# Side-chain changes in a nanobody designed against a sigma-70 family factor

The target is a sigma-70 family RNA polymerase sigma factor from Eubacteriales, one of the proteins that direct bacterial RNA polymerase to promoters. The starting nanobody is modelled against its N-terminal helices, where exposed hydrophobic side chains lie among charged and polar ones.

Target sequence: MDENELIRRSKEGDTESFSQLVLIYERRIINYAFRMLRDQNDAEDAAQEAFLRAYRKLDSFNGDAAFSTWLYTILNNICLDILRKRKRSGEHAQVSINQSSADDDEYEIQIEDSSPGPYDSYRKKAAMKALEAAIEKLSDEHKAVIVMRDIHGLEYDEIAKVTGTSLGTVKSRISRARIALRKILEEDRELFT

Starting nanobody sequence: QVQLQESGGGLVQAGGSLRLSCAASGTKLSEVLNGWYRQAPGKEREFVAAINGSSRKLYADSVKGRFTISRDNAKNTVYLQMNSLKPEDTAVYYCAVYEEIEGSPSLYQYWGQGTQVTVSS

Co-folded model of the target and the binder:
């Protein structure tokens, strides 16, 4: 049963079909939320809310965009609302570091490499931690487009739909975000040299 | 390309058990939603069970408590353990995978050829 059939049956009230859509997308949706929010509980709550809103709004989904793109739109809005709430309260009570005992490997960028040795594995883990720390220092707008484009592989037109901006705006924002990210990474390298 | 090969079907008495296997190539079952559907003669294909990359599982109401889905990542194989079989479980059982294809906004579903399960009363 293809994705379009799952969507059609879900619109007709088939909760089993919608549950299959959730199982298809949940890992990506939680990963996106974690990269935006850097708190596992908030990420899981945001993902659950995104699926709940998607289910409630499913009759309005008309297929002009891919279902995944529409789902990212809902999730991105939830994540940005959470981030705005944190700024208004002056609350950095959320710990910026991951505190889960075993979840950091599940939510980090997957780097496939053939035959990694101990030194190669160590260097990749250090590079990934440096990259994640640099992404965290980005503005919320820059962070979102970097995660969508460079981690989750969304195309520019999909990102335009998610953010509600023009294709040109997306291209320029990604360019500026990559420049900002590179600058942060170079500054961190100099501190460690 | 994705290829799926089911095995383990056969004839069994009511109350008996069978274990279905689906060996996959061209995809990593640890990274995608995969599972089992079945089709009885003259009926539409219906969902049985699924497992995703995070090992979360979903079962049709008609099989909960009797069927168990599992995956062996080293063998790239998904299993369906079917216990307490009933005549109404008689069907062709199909393995399926939802694969994301780069550059496509839609998921593609790949099917095996099916394996017959017959439960006699």

Numbering runs sequentially along each chain and follows no antibody scheme. The site centres on target L23 and I24, bordered by Q20, E26 and R28, and the binder meets it with its framework and all three complementarity-determining regions (CDRs). All structures and outcomes here are computed predictions, plausible but untested by experiment. Each mutant is made from, and compared with, the best design so far, called the reference.

## L33A

Binder L33, in CDR1, rests against target L23 and I24 and is shortened to alanine. Predicted affinity rises sharply, and the mutant becomes the reference. A33 still meets I24, while CDR3 gains contacts, including backbone hydrogen bonds from binder G103 to target E155 and from binder S104 to target R28. Leucine may have been too bulky to let the surrounding loops settle.

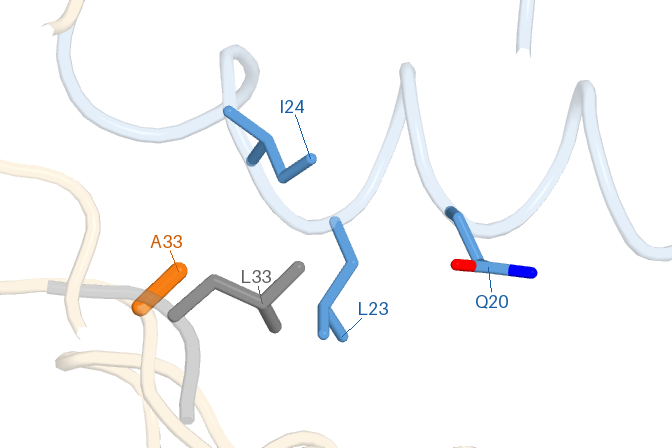
L33A beside target Q20, L23 and I24, with the old side chain in gray, the new one in orange and target residues in blue. The close-ups each come from a single predicted structure, whose polar contacts are dashed; a bond that most other predictions lack is treated as absent in the text.

## E100D

In CDR3, binder E100 forms a salt bridge with target R28, and aspartate offers the same charge on a shorter side chain. The mutant underperforms in silico. The salt bridge survives, but binder G103 loses its bond to target E155, and binder P105 leaves target S68 and Y72. Holding R28 with a shorter reach probably pulls the loop out of position.

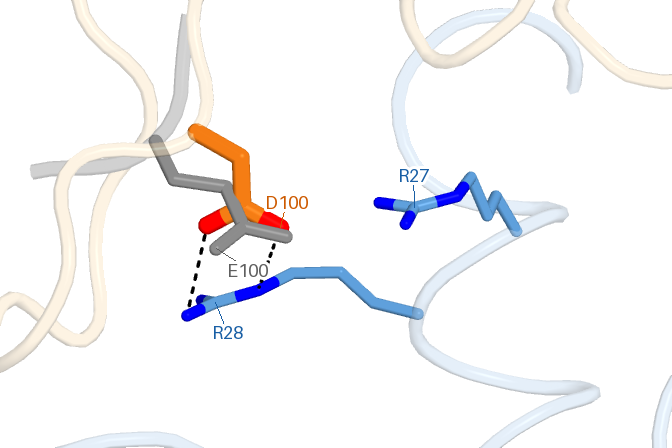
E100D near target R27 and R28, with the old binder laid onto the new pose.

## N52V

Binder N52, in CDR2, lies against target L23 and hydrogen-bonds to its backbone and to target E26. With valine in its place, predicted affinity falls steeply. The mutant cannot be placed reliably on the target, so its contacts are unknown, but a valine side chain could not supply the amide's hydrogen bonds.

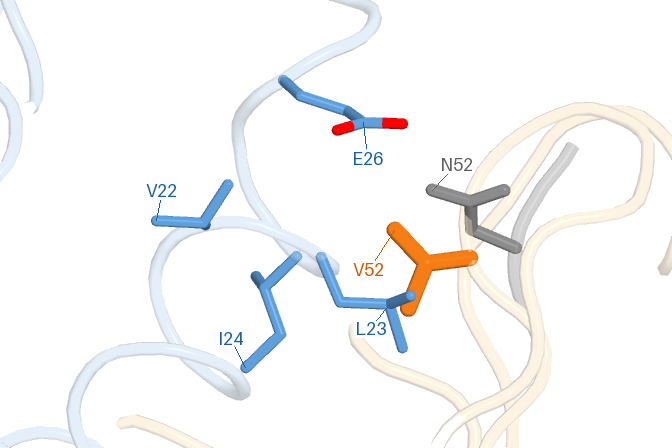
N52V laid onto the reference pose, beside target V22, L23, I24 and E26.

## R56H

Histidine replaces binder R56, a CDR2 residue that touches target L23 and forms a salt bridge with target E26. Predicted affinity is essentially unchanged, and the reference keeps arginine. H56 lies against E26 and hydrogen-bonds to it, suggesting that a polar partner can serve this glutamate about as well as a fully charged one.

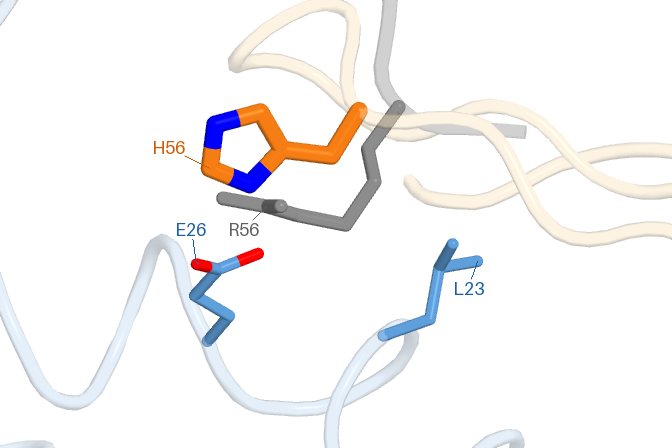
R56H with target L23 and E26.

## N52D

Binder N52, the partner of target E26 and the L23 backbone, becomes the similarly shaped aspartate. This mutant underperforms by a wide margin in silico. No dependable complex emerges. A likely reason is that aspartate cannot donate hydrogen bonds as the amide does, and its charge would also repel E26.

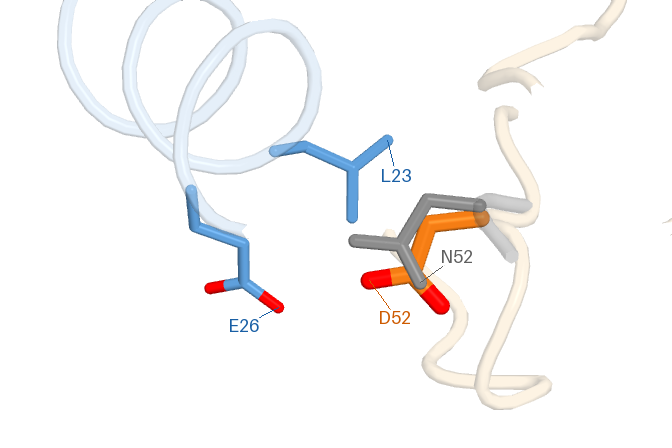
N52D superimposed on the reference pose, with target L23 and E26.

## N52R

Arginine brings a long, positive side chain to binder position 52, where asparagine bonds to target L23 and E26. The result is a large fall in predicted affinity, and the binding mode is uncertain. Although arginine donates hydrogen bonds and complements E26 in charge, it is probably too long to reproduce asparagine's geometry.

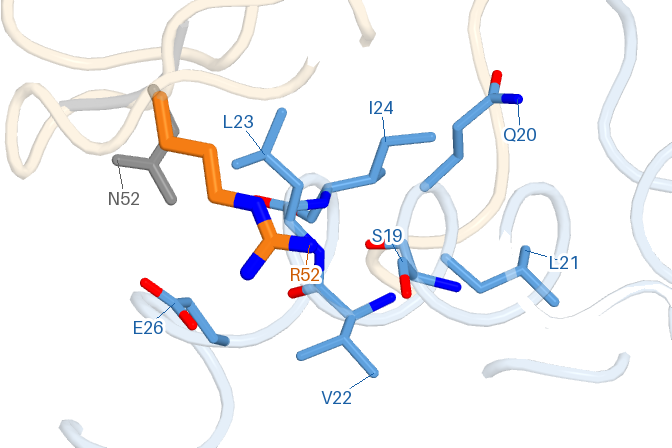
N52R laid onto the reference pose, along target S19 to I24 and E26.

## S106T

Binder S106, in CDR3, hydrogen-bonds to target S68 through its backbone and side chain. Changing it to threonine leaves predicted affinity about level, and serine stays in the reference. T106 keeps these bonds, so there appears to be room for an extra methyl group as long as the hydroxyl remains.

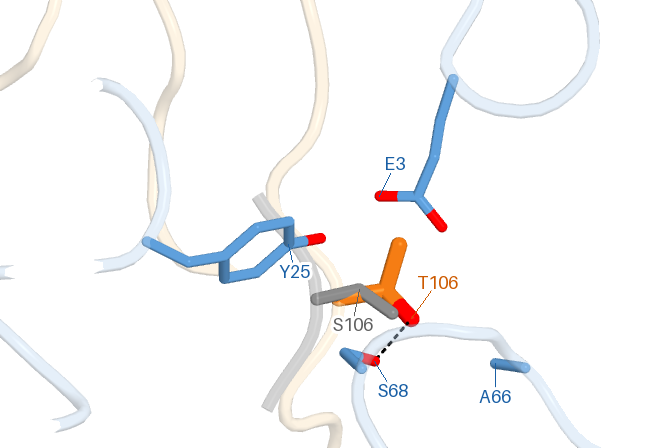
S106T among target E3, Y25, A66 and S68.

## E31W

Binder E31, in CDR1, only grazes target R27 and is exchanged for tryptophan. Predicted affinity falls. W31 makes a backbone hydrogen bond to R27 and reaches target E112, so the contacts do not explain the loss.

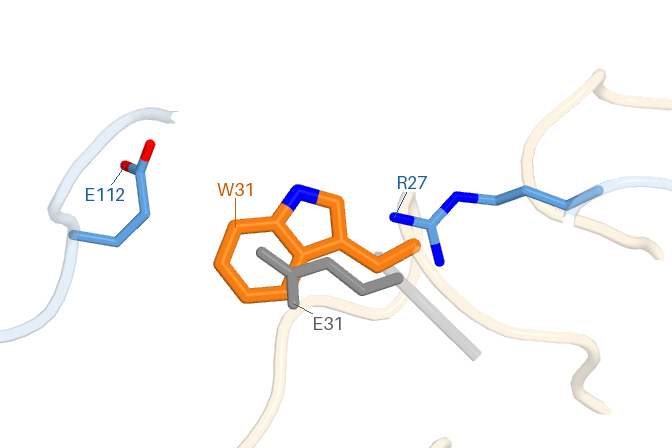
E31W with target R27 and E112.

## A50H

In CDR2, binder A50 makes only marginal contact with target L23. The histidine mutant underperforms the reference in silico. Its ring presses against target L23 and I24, while binder S104 loses its backbone bond to target R28. Placing a larger, polar group against this hydrophobic patch may cost more than the added contact returns.

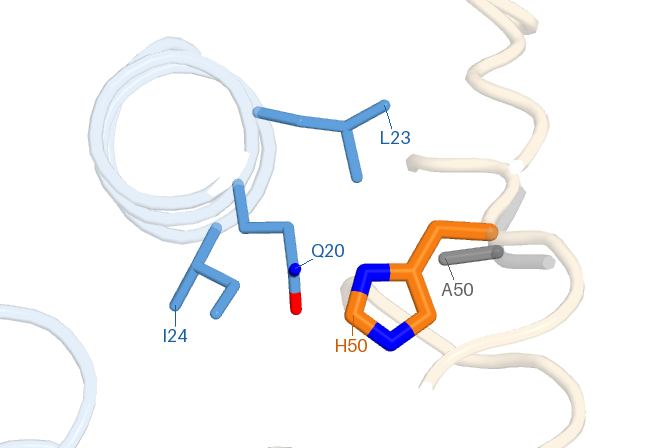
A50H beside target Q20, L23 and I24.

## Q109T

Binder Q109, in CDR3, lies against target M1 and hydrogen-bonds to its backbone. With threonine here, the mutant outperforms the reference in silico and replaces it. T109 only brushes the target's first residues, but hydrogen bonds appear elsewhere: binder W111 reaches target D2, and the backbones of binder R45 and L107 reach target R9 and Y25, respectively. The benefit seems indirect, with the shorter side chain letting other residues engage.

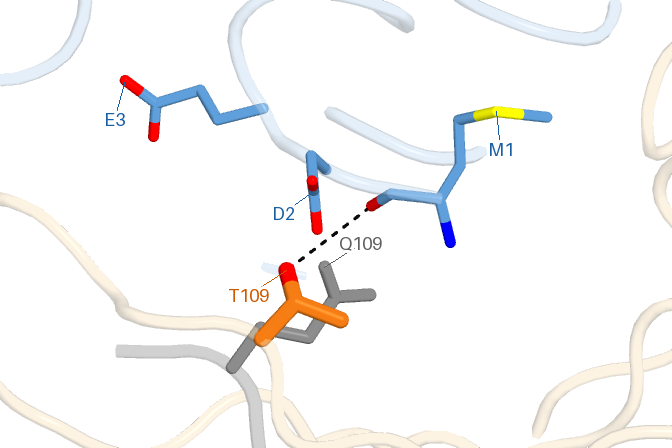
Q109T next to target M1, D2 and E3.

## N52L

Leucine, close to asparagine in size, replaces binder N52 at its contact with target L23 and E26. Predicted affinity falls far below that of the reference, and the model finds no trustworthy placement. Together with the valine, aspartate and arginine mutants, this suggests that the position needs a compact side chain able to donate hydrogen bonds.

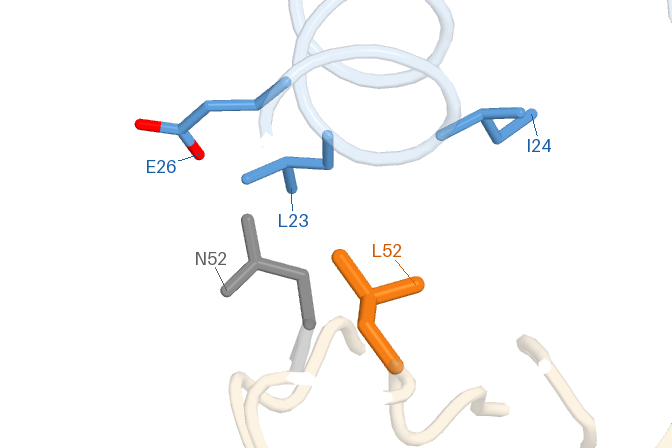
N52L with target L23, I24 and E26.

## S106I

Binder S106, hydrogen-bonded to target S68, is changed to isoleucine. In silico, the mutant underperforms heavily. I106 only skims target A66 and S68, and the bonds from binder Y37, R45 and G103 to target M1, R9 and E155, respectively, disappear. Since the similarly branched threonine is tolerated, the missing hydroxyl and extra bulk are the likely causes.

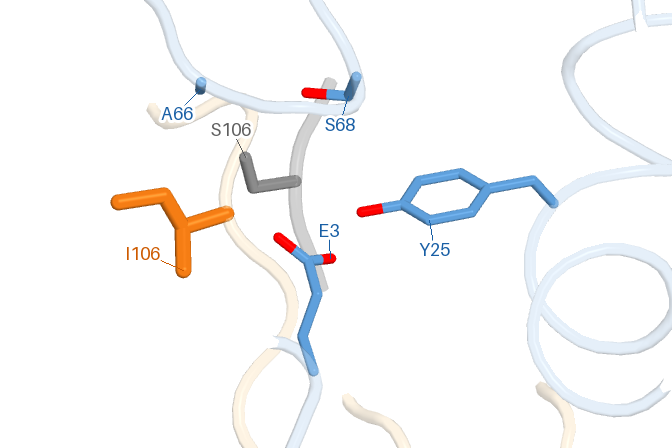
S106I among target E3, Y25, A66 and S68.

## A50Q

Glutamine takes the place of binder A50, which sits at the edge of contact with target L23. Predicted affinity falls sharply. The nanobody shifts on the target, Q50 finds no stable partner, and binder R56 parts from L23. As with histidine, a larger polar side chain seems poorly suited to this position.

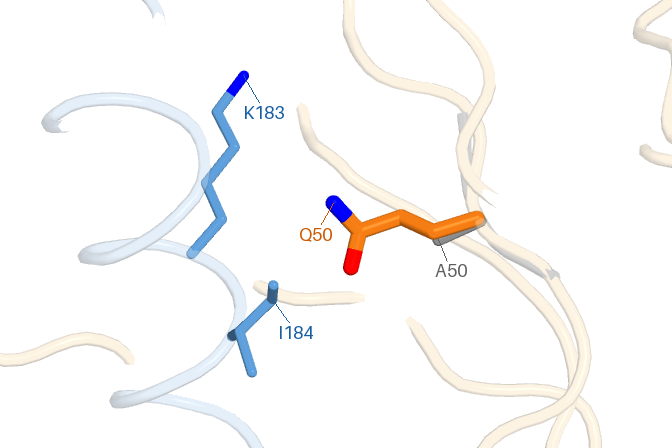
A50Q with target K183 and I184, the old binder laid onto the new pose.

## P105Y

Binder P105, in CDR3, contacts target S68, T69, Y72, L154 and E158, and its backbone bonds to target R28. On changing it to tyrosine, predicted affinity rises, and the change is carried forward. Y105 nestles against target Y72, H152 and L154 and hydrogen-bonds to H152. Nearby, binder S104 picks up target E158, and binder L107 trades target I24 for R28. An aromatic ring with a polar tip plausibly suits this mixed aromatic and aliphatic surface better than proline does.

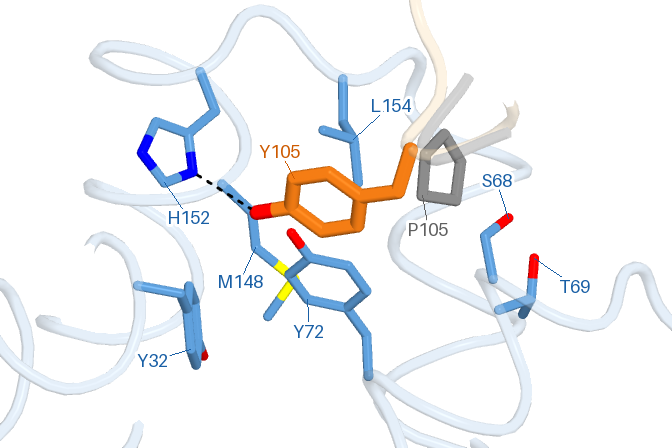
P105Y with surrounding target residues, including Y72, H152 and L154.

## S106G

Glycine removes the side chain with which binder S106 bonds to target S68. The mutant underperforms in silico. G106 holds no lasting contact, and the bond between binder G103 and target E155 is among those lost. This again points to the hydroxyl as an anchor for CDR3, though glycine's flexibility may contribute.

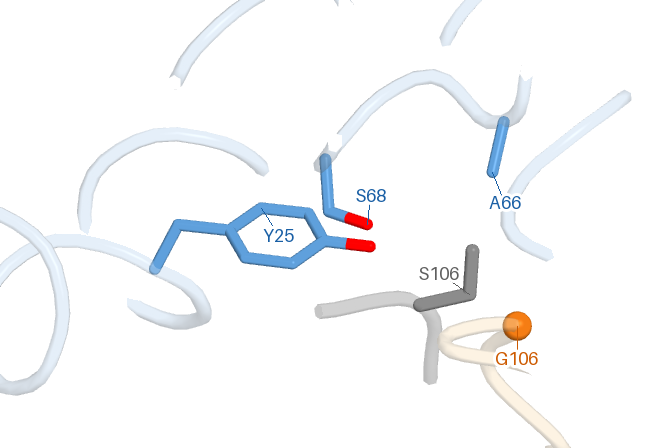
S106G near target Y25, A66 and S68.

## G103R

Binder G103, in CDR3, pairs backbone to backbone with target E155. Introducing arginine causes a steep fall in predicted affinity. R103 touches E155 without that hydrogen bond and comes close to the positive target R149, while binder Y105 loses target Y72. Charge repulsion and the loss of glycine's backbone freedom could each disturb the loop.

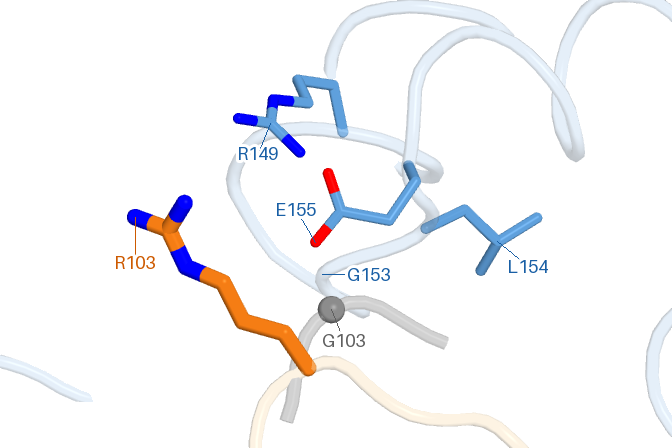
G103R beside target R149, G153, L154 and E155.

## G53S

Binder G53, in CDR2, makes faint contact with target R27 and becomes serine. The mutant performs on a par with the reference in silico and is not retained. S53 engages R27 just as lightly, so the small side chain apparently neither adds an interaction nor obstructs one.

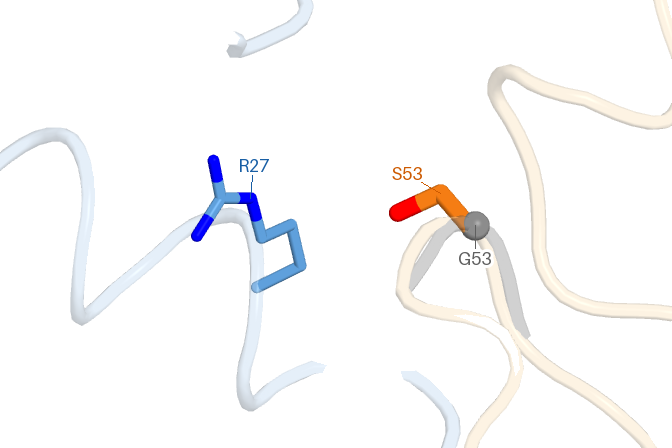
G53S with target R27.

## L33A/P105Y/Q109T

The best design overall carries L33A/P105Y/Q109T. It far outperforms the starting nanobody in silico, and its interface is predicted with confidence.

Final nanobody sequence: QVQLQESGGGLVQAGGSLRLSCAASGTKLSEVANGWYRQAPGKEREFVAAINGSSRKLYADSVKGRFTISRDNAKNTVYLQMNSLKPEDTAVYYCAVYEEIEGSYSLYTYWGQGTQVTVSS

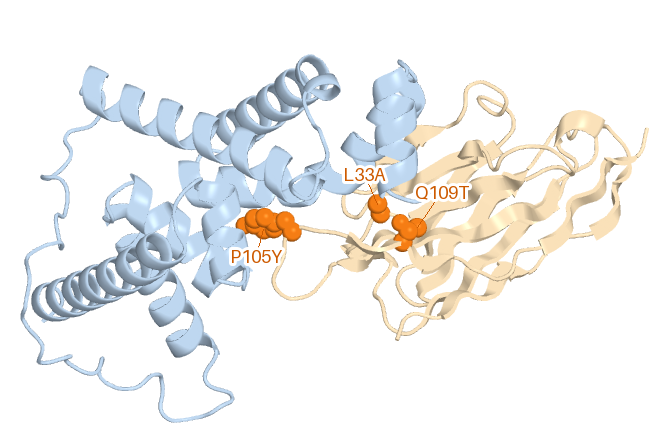
The whole complex, with the target in pale blue, the binder in pale orange and the side chains changed by L33A/P105Y/Q109T as orange spheres.

Against target L23 and I24, the predictions favor small side chains, with alanine at binder positions 33 and 50. Beside them, they strongly favor asparagine at binder position 52, bonded to target E26 and the L23 backbone, while position 56 accepts arginine or histidine. Binder Y37, F47 and L58 surround target Q20, and binder Y98 meets target M1 and I24, although no mutant tests these residues.

In CDR3, the predictions favor glutamate at 100 to reach target R28, glycine at 103 to pair with target E155, and tyrosine at 105 against target Y72, H152 and L154. They also favor serine or threonine at binder position 106 for target S68, and threonine over glutamine at 109. The binder changes to avoid, on this computed evidence, are larger polar residues at 50, loss of the amide at 52 or the hydroxyl at 106, a shorter acid at 100, tryptophan at 31, and a bulky positive residue at 103, close to target R149.